# Mutations at the interface of a ThiS minibinder

The target was the bacterial sulfur carrier protein ThiS.

Target sequence: MQITINGVTADVADRTTVAALIRDRVEGRSRVAVAVNTGVVPRSQWEATRLRPGDSIELLAATAGG

Starting binder sequence: NNKKIEEYEEIIKQLSEIRRDTVKQIYKKNPKRSKEIRELIRELKSLAEEVVDLFEAFKKSGDDEDIEDALQSPLQEMLALLLKLQRLQ

This is the structural model for those sequences.
């Protein structure tokens, strides 16, 4: 299915969760925040939140050396 | 129950820590910050203060849905501004 991540089109597997997207896109123990369309998704909901075709994802990770 | 309170507390903590790290990196790499960067940092501080105020009200109200709804916009705006700041580095 096709989504956008930080304004860039991406293809992901059907039934992809927010947790799976984060595991694929963010390595290590970075601090992460994610929004799906208009809603910021807490970490406790990442495994339960499935993406849909056309979803707009804002994925924020800390990039400081640490 | 405190389940929603814990969820929003985690979001606010993560955003606050990412904000601190992002601003630190901007100051380190860009000592002569542009007008655009300075304005975004100022706006981010205002949003962070609004989020804290709304979250404190949410905790006191016992999960008032109107306050929860009011939290959504500034939380999303903080995330979007932080992404914009990270791209400007």
């Amino acid at each position: 299915m096709q989504i956008t991540i930080n304004g860039v089109t991406a293809d992901v597997a059907d039934r992809t969760t927010v947790a799976a997207l984060i595991r694929d896109r963010v390595e290590g123990r970075s601090r992460v925040a994610v929004a799906v369309n208009t809603g910021v998704v807490p970490r406790s909901q990442w495994e339960a939140t499935r993406l849909r075709p056309g979803d707009s994802i804002e994925l924020l990770a800390a990039t400081a050396g640490g | 129950n405190n389940k929603k309170i814990e969820e929003y507390e985690e979001i606010i903590k993560q955003l606050s820590e990412i904000r601190r790290d992002t601003v630190k990196q901007i100051y380190k790499k860009n000592p002569k910050r542009s007008k655009e960067i300075r304005e975004l940092i100022r706006e981010l501080k205002s949003l962070a203060e609004e989020v804290v105020d709304l979250f404190e009200a949410f905790k006191k109200s016992g999960d008032d849905e109107d306050i929860e709804d009011a939290l959504q916009s500034p939380l999303q705006e903080m995330l979007a501004l932080l992404l914009k700041l990270q791209r400007l580095q």

Every structure and every change in binding described here came from a prediction model, and none was measured.

## The target's Leu60 and Pro42 patches

The first mutant, L82F in the binder's third helix, came out far behind the starting design in the prediction. Leu82 had rested against the target's Leu60, and with phenylalanine there, the model could no longer place the binder with confidence. The rigid ring may have been too bulky for the space. The starting design remained the parent, the best design so far and the basis for the next mutation.

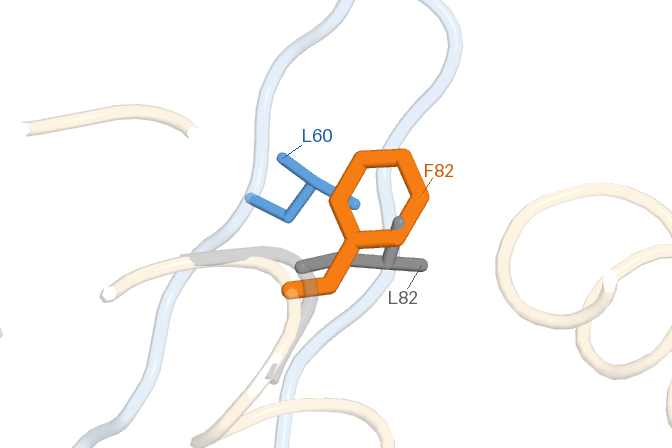
L82F beside Leu60, with the old side chain in gray, the new one in orange and target residues in blue. Each close-up shows one of several predicted models, with close polar atoms joined by dashes; the text counts only contacts that most of the models share.

I11L, in the first helix, was expected to hurt binding. Ile11 had touched both Val40 and Pro42 of the target, whereas leucine reached only Val40. The binder's Glu7 also lost its contact with Pro42 and its hydrogen bond to the target's Gln45. Leucine is as large as isoleucine but branches farther from the backbone, so shape was the likely problem.

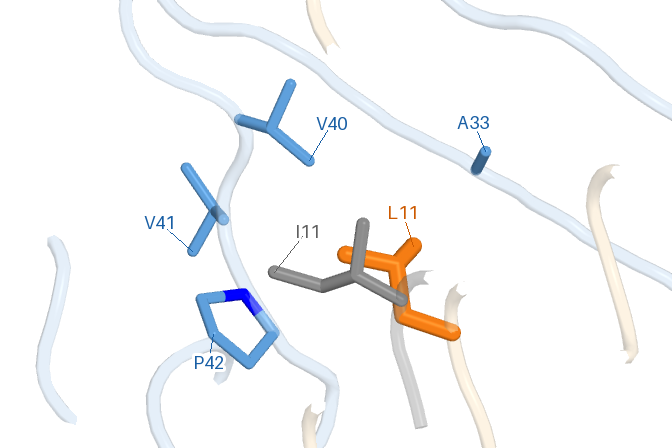
I11L with the target's Ala33, Val40, Val41 and Pro42.

With I18K, the prediction fell far behind the parent. Farther along the first helix, Ile18 had nestled among the target's Arg31, Val32, Ala33, Leu60 and Ala62. Lysine left no dependable model of the complex, plausibly because it brought a positive charge into a mostly nonpolar site next to an arginine.

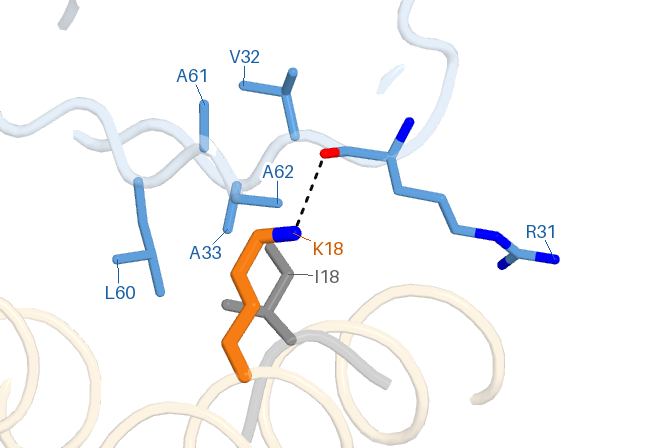
I18K among the target's Arg31, Val32, Ala33, Leu60 and Ala62.

E7N, near the start of the same helix, came out about level in the prediction. The shorter, neutral asparagine kept glutamate's contact with the target's Pro42 but no longer reached Gln45. A few hydrogen bonds shifted elsewhere too. The bond to Gln45 seemed dispensable, but with no gain, the parent stayed as it was.

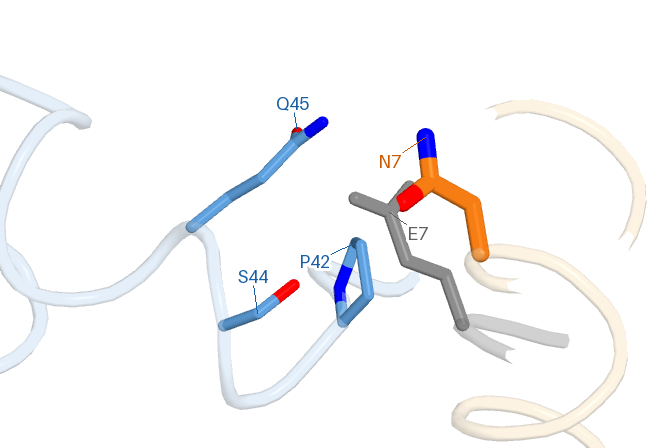
E7N near the target's Pro42, Ser44 and Gln45.

L83K, in the third helix, was expected to hurt badly. Leu83 had lain against the target's Asn6, Glu58 and Leu60, and the lysine mutant could not be positioned reliably. A lysine near Glu58 might look attractive, but any benefit from pairing charges apparently failed to make up for the leucine's nonpolar packing.

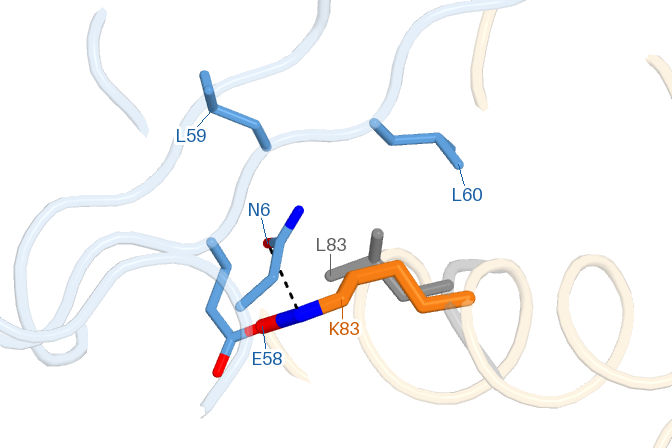
L83K with the target's Asn6, Glu58, Leu59 and Leu60.

## Around the target's Val40, Glu58 and Arg43

L75I left predicted binding essentially unchanged. In the third helix, Leu75 had only grazed the target's Val40, and isoleucine settled more firmly against it. That small addition brought no clear advantage and was not kept.

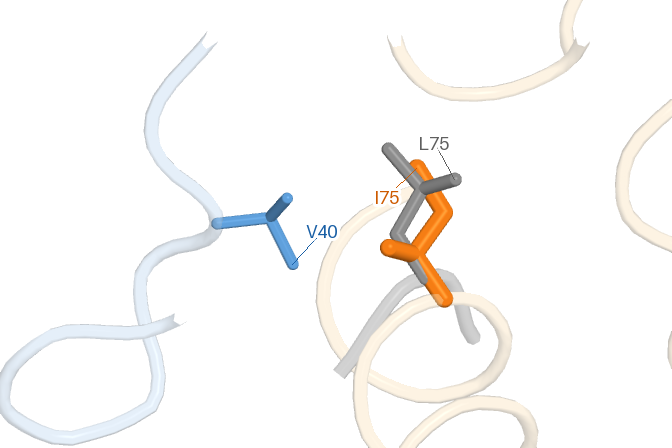
L75I next to the target's Val40.

A80L, in the same helix, came out ahead in the prediction. Alanine had scarcely reached the target's Glu58, while the longer leucine lay against it. Glutamate is charged at its tip but has a hydrocarbon stem, which may have offered leucine a useful surface. Other contacts moved as well: the binder's Arg20, for example, was no longer close to the like-charged Arg31 of the target. This mutant became the parent.

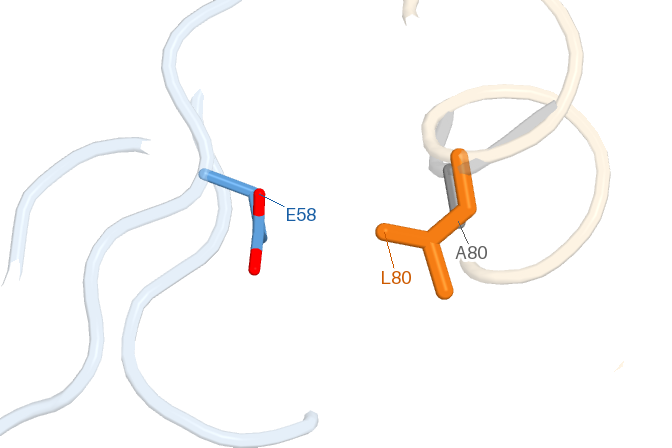
A80L next to the target's Glu58.

Added to that parent, Q14E was expected to help. In the first helix, Gln14 had made a hydrogen bond to the backbone of the target's Val32, and glutamate instead formed a salt bridge with the target's Arg43. The two side chains are almost the same size, so the negative charge was the likely source of the gain, in a region flanked by the target's Arg31 and Arg43. The parent now carried Q14E/A80L.

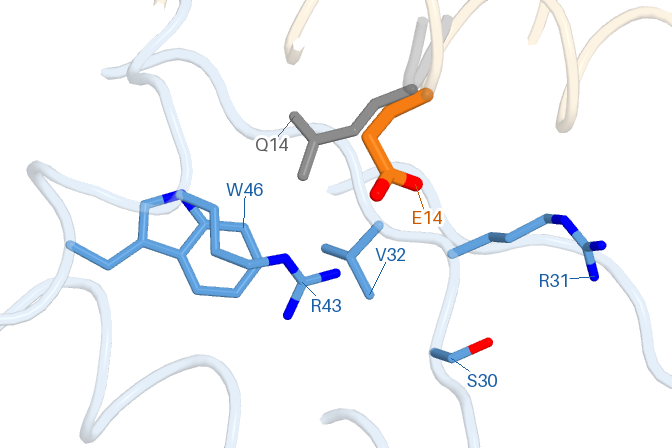
Q14E with the target's Arg31, Val32 and Arg43.

## The target's Asn6, Glu58 and Leu60

L83N came out far behind this parent in the prediction. Where leucine had packed against the target's Asn6, Glu58 and Leu60, asparagine made hydrogen bonds to Asn6, Glu58 and the backbone of Leu59. Those bonds looked appealing, but polar groups must give up water to form them, and they apparently could not replace the lost packing. The binder's Glu14 also lost its salt bridge.

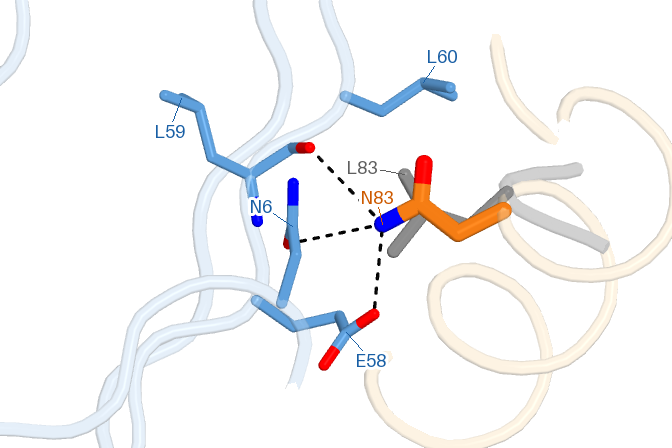
L83N with the target's Asn6, Glu58, Leu59 and Leu60.

L83A, too, was expected to hurt a great deal. Alanine still touched the target's Leu60 but fell short of Asn6 and Glu58. Since it introduced no charge or polar group, the result suggested that the leucine's bulk mattered in its own right, along with its nonpolar character.

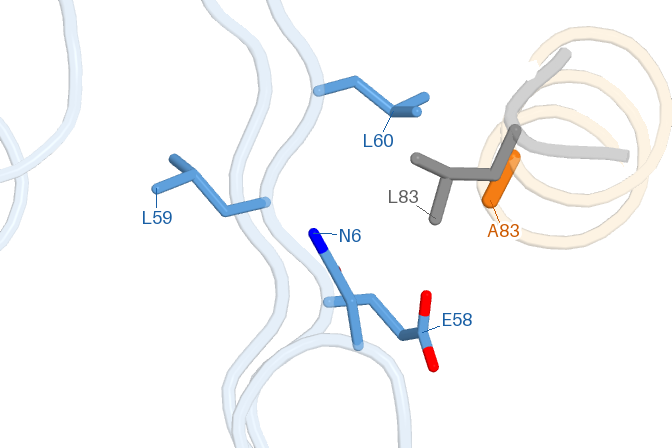
L83A with the target's Asn6, Glu58, Leu59 and Leu60.

## The target's surface from Ala33 to Pro42

L75I, tried again on the Q14E/A80L parent, finished roughly even in the prediction. As before, isoleucine turned a glancing touch on the target's Val40 into fuller contact. On neither parent did that amount to a reason to replace the leucine.

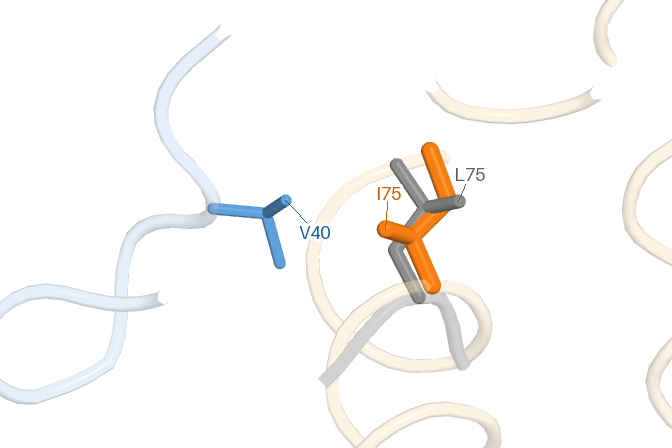
L75I beside the target's Val40.

I11V was expected neither to help nor to hurt. Valine is one carbon smaller than isoleucine but also branches right next to the backbone, and it preserved the contacts with the target's Val40 and Pro42. The extra carbon seemed to contribute little.

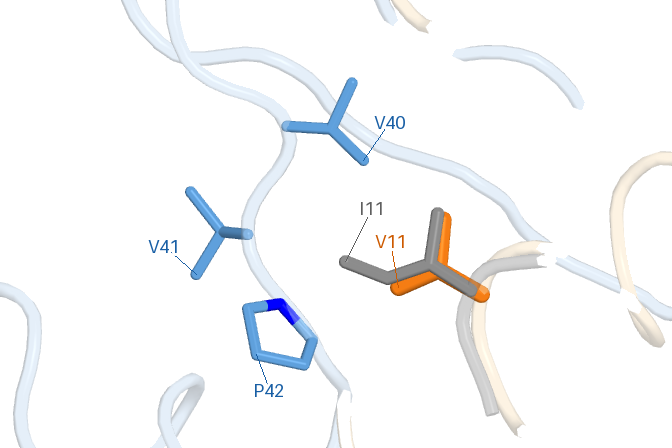
I11V with the target's Val40, Val41 and Pro42.

I11Y also came out about level in the prediction. Tyrosine held on to the target's Val40 and Pro42, spread onto Ala33 and Val41, and made a hydrogen bond to the backbone of Val34. The binder's Glu14 meanwhile lost its bridge to the target's Arg43, and the wider footprint brought no net gain. Both tolerated replacements at position 11 had kept touching Pro42, while leucine had not, which suggested that this contact counted for more than size. Ile11 stayed.

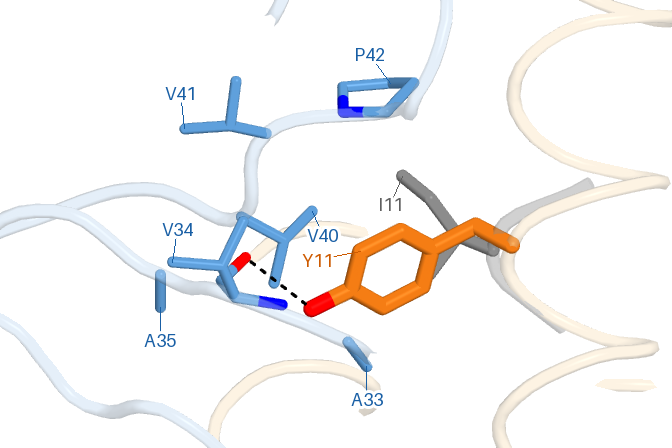
I11Y with the target's Ala33, Val34, Val40, Val41 and Pro42.

Q76Y, in the third helix, moved ahead of the parent in the prediction. Gln76 had touched the target's Thr38 and made a hydrogen bond to the backbone of Asn37. Tyrosine gave up that bond and lay across Ala35, Thr38 and Glu58, so its broad ring probably covered this surface better. The gain came even though the binder's Glu14 lost its salt bridge to the target's Arg43. The parent became Q14E/Q76Y/A80L.

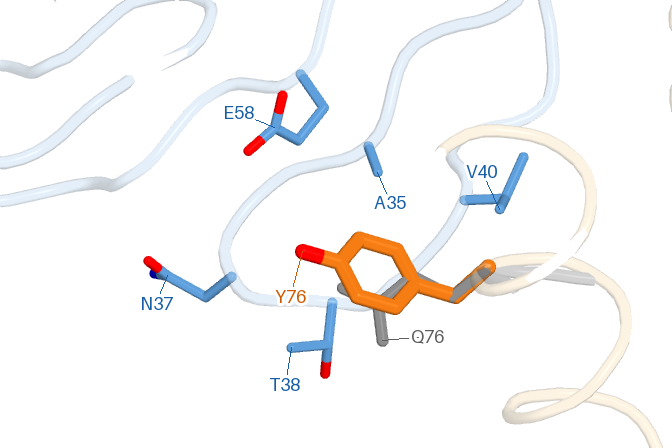
Q76Y with the target's Ala35, Asn37, Thr38 and Glu58.

## Along the target's Leu60 and the loop beyond it

L79A was expected to hurt severely. From the third helix, Leu79 had spanned the target's Ala33, Val34, Glu58 and Leu60, tying into two strands at once. Alanine kept only a faint contact with Leu60 and probably left a hollow in the middle of the interface. The binder's Glu14 regained its bridge to the target's Arg43, but that did not rescue the mutant.

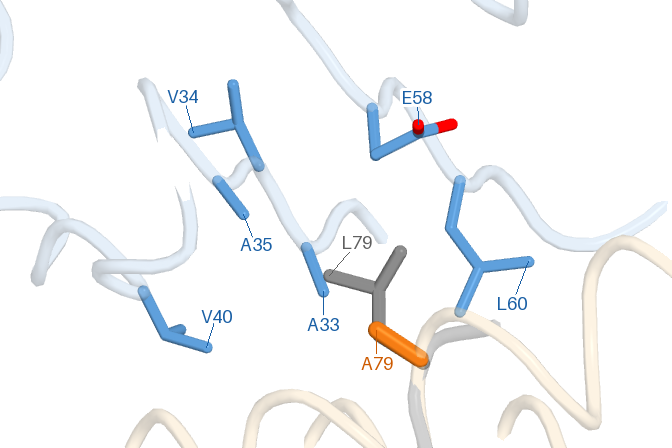
L79A with the target's Ala33, Val34, Glu58 and Leu60.

Q89L made no real difference to the prediction. At the binder's C-terminal tip, Gln89 had no consistent partner on the target, and leucine merely brushed Thr63. A nonpolar side chain so far out presumably had too little surface to bury, and it was not adopted.

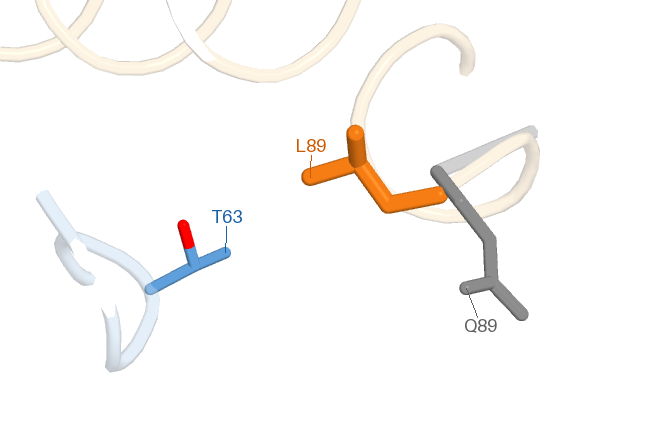
Q89L near the target's Thr63.

L83F came out behind the parent in the prediction. Phenylalanine retained leucine's contacts with the target's Asn6 and Leu60 but lost the one with Glu58. The setback was smaller than lysine, asparagine or alanine had caused on their parents. A large nonpolar group thus seemed to do part of the job, although the flat ring apparently fitted less well than leucine.

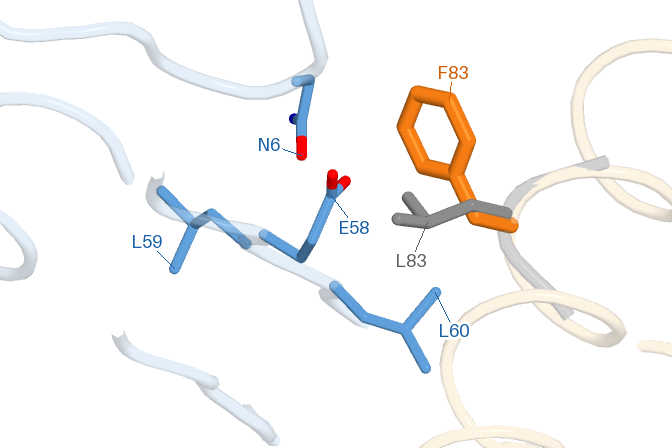
L83F with the target's Asn6, Glu58, Leu59 and Leu60.

For I18L, predicted binding was on a par with the parent. Leucine kept isoleucine's contacts with the target's Arg31, Val32, Leu60 and Ala62 and added Ala33 and Ala61. Set beside the lysine result, this suggested a site that needed nonpolar character but was flexible about branching, unlike position 11, where the same swap had been expected to hurt. Ile18 was retained.

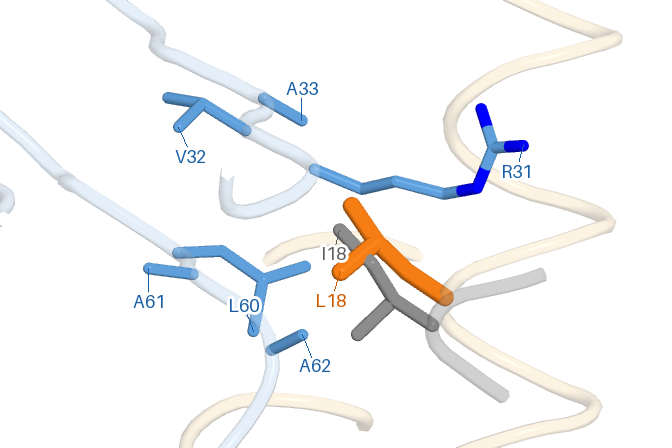
I18L among the target's Arg31, Val32, Ala33, Leu60, Ala61 and Ala62.

Q86I ended up about even in the prediction. Late in the third helix, Gln86 had made a hydrogen bond to the backbone of the target's Ala61, which isoleucine's side chain could not form. It made only light contact with Leu60, while the binder's Glu14 traded a salt bridge with the target's Arg31 for a hydrogen bond to the backbone of Val32. The bond to Ala61 appeared expendable, but the parent was left unchanged.

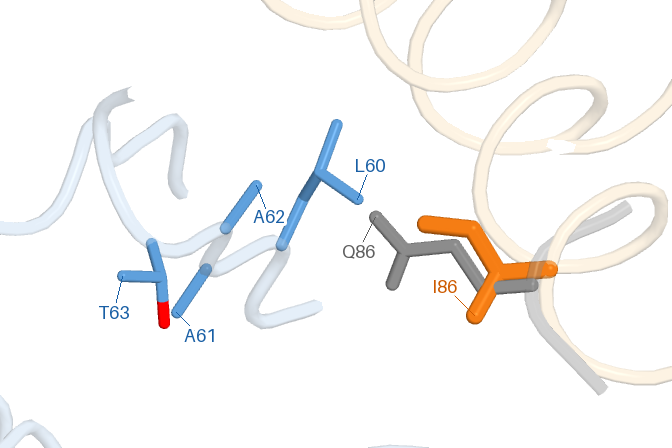
Q86I with the target's Leu60, Ala61, Ala62 and Thr63.

## The whole interface

The best design was Q14E/Q76Y/A80L. It came out far ahead of the starting binder in the prediction, and its interface was modelled with confidence.

Final binder sequence: NNKKIEEYEEIIKELSEIRRDTVKQIYKKNPKRSKEIRELIRELKSLAEEVVDLFEAFKKSGDDEDIEDALQSPLYEMLLLLLKLQRLQ

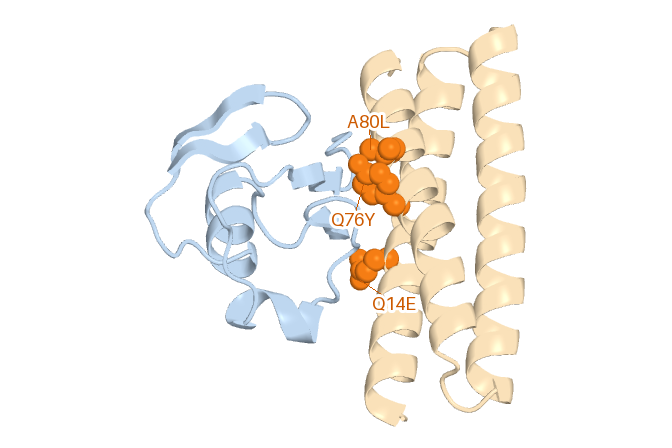
The final complex, with the target in pale blue, the binder in pale orange and the side chains changed by Q14E/Q76Y/A80L as orange spheres.

Above all, the predictions favored well-fitted nonpolar side chains over the target's strands, around Ala33, Val34, Glu58 and Leu60. The binder's Ile18, Leu79, Leu82 and Leu83 all met Leu60, and each position was sensitive to mutation. Position 18 accepted isoleucine or leucine, while leucine beat every alternative tried at 79, 82 and 83. At the neighboring patch, position 11 accepted isoleucine, valine or tyrosine, all of which touched the target's Val40 and Pro42.

The predicted gains lay around that core. Tyrosine at binder position 76 and leucine at 80 extended the packing over the target's Ala35, Thr38 and Glu58. Glutamate was favored at 14, where it paired with the target's Arg43 in some models and with Arg31 in the final one, suggesting that a negative charge in this region mattered more than one particular bridge. Positions 7, 75, 86 and 89 were indifferent to the mutations tried.

The changes to avoid, by these predictions, were lysine at binder positions 18 or 83, alanine at 79 or 83, phenylalanine at 82 or 83, and leucine at 11. Asparagine at 83 was disfavored too, even though it made new hydrogen bonds. Extra contacts alone did not ensure a better design: the predictions favored keeping the nonpolar core snug, then adding packing and complementary charge around it.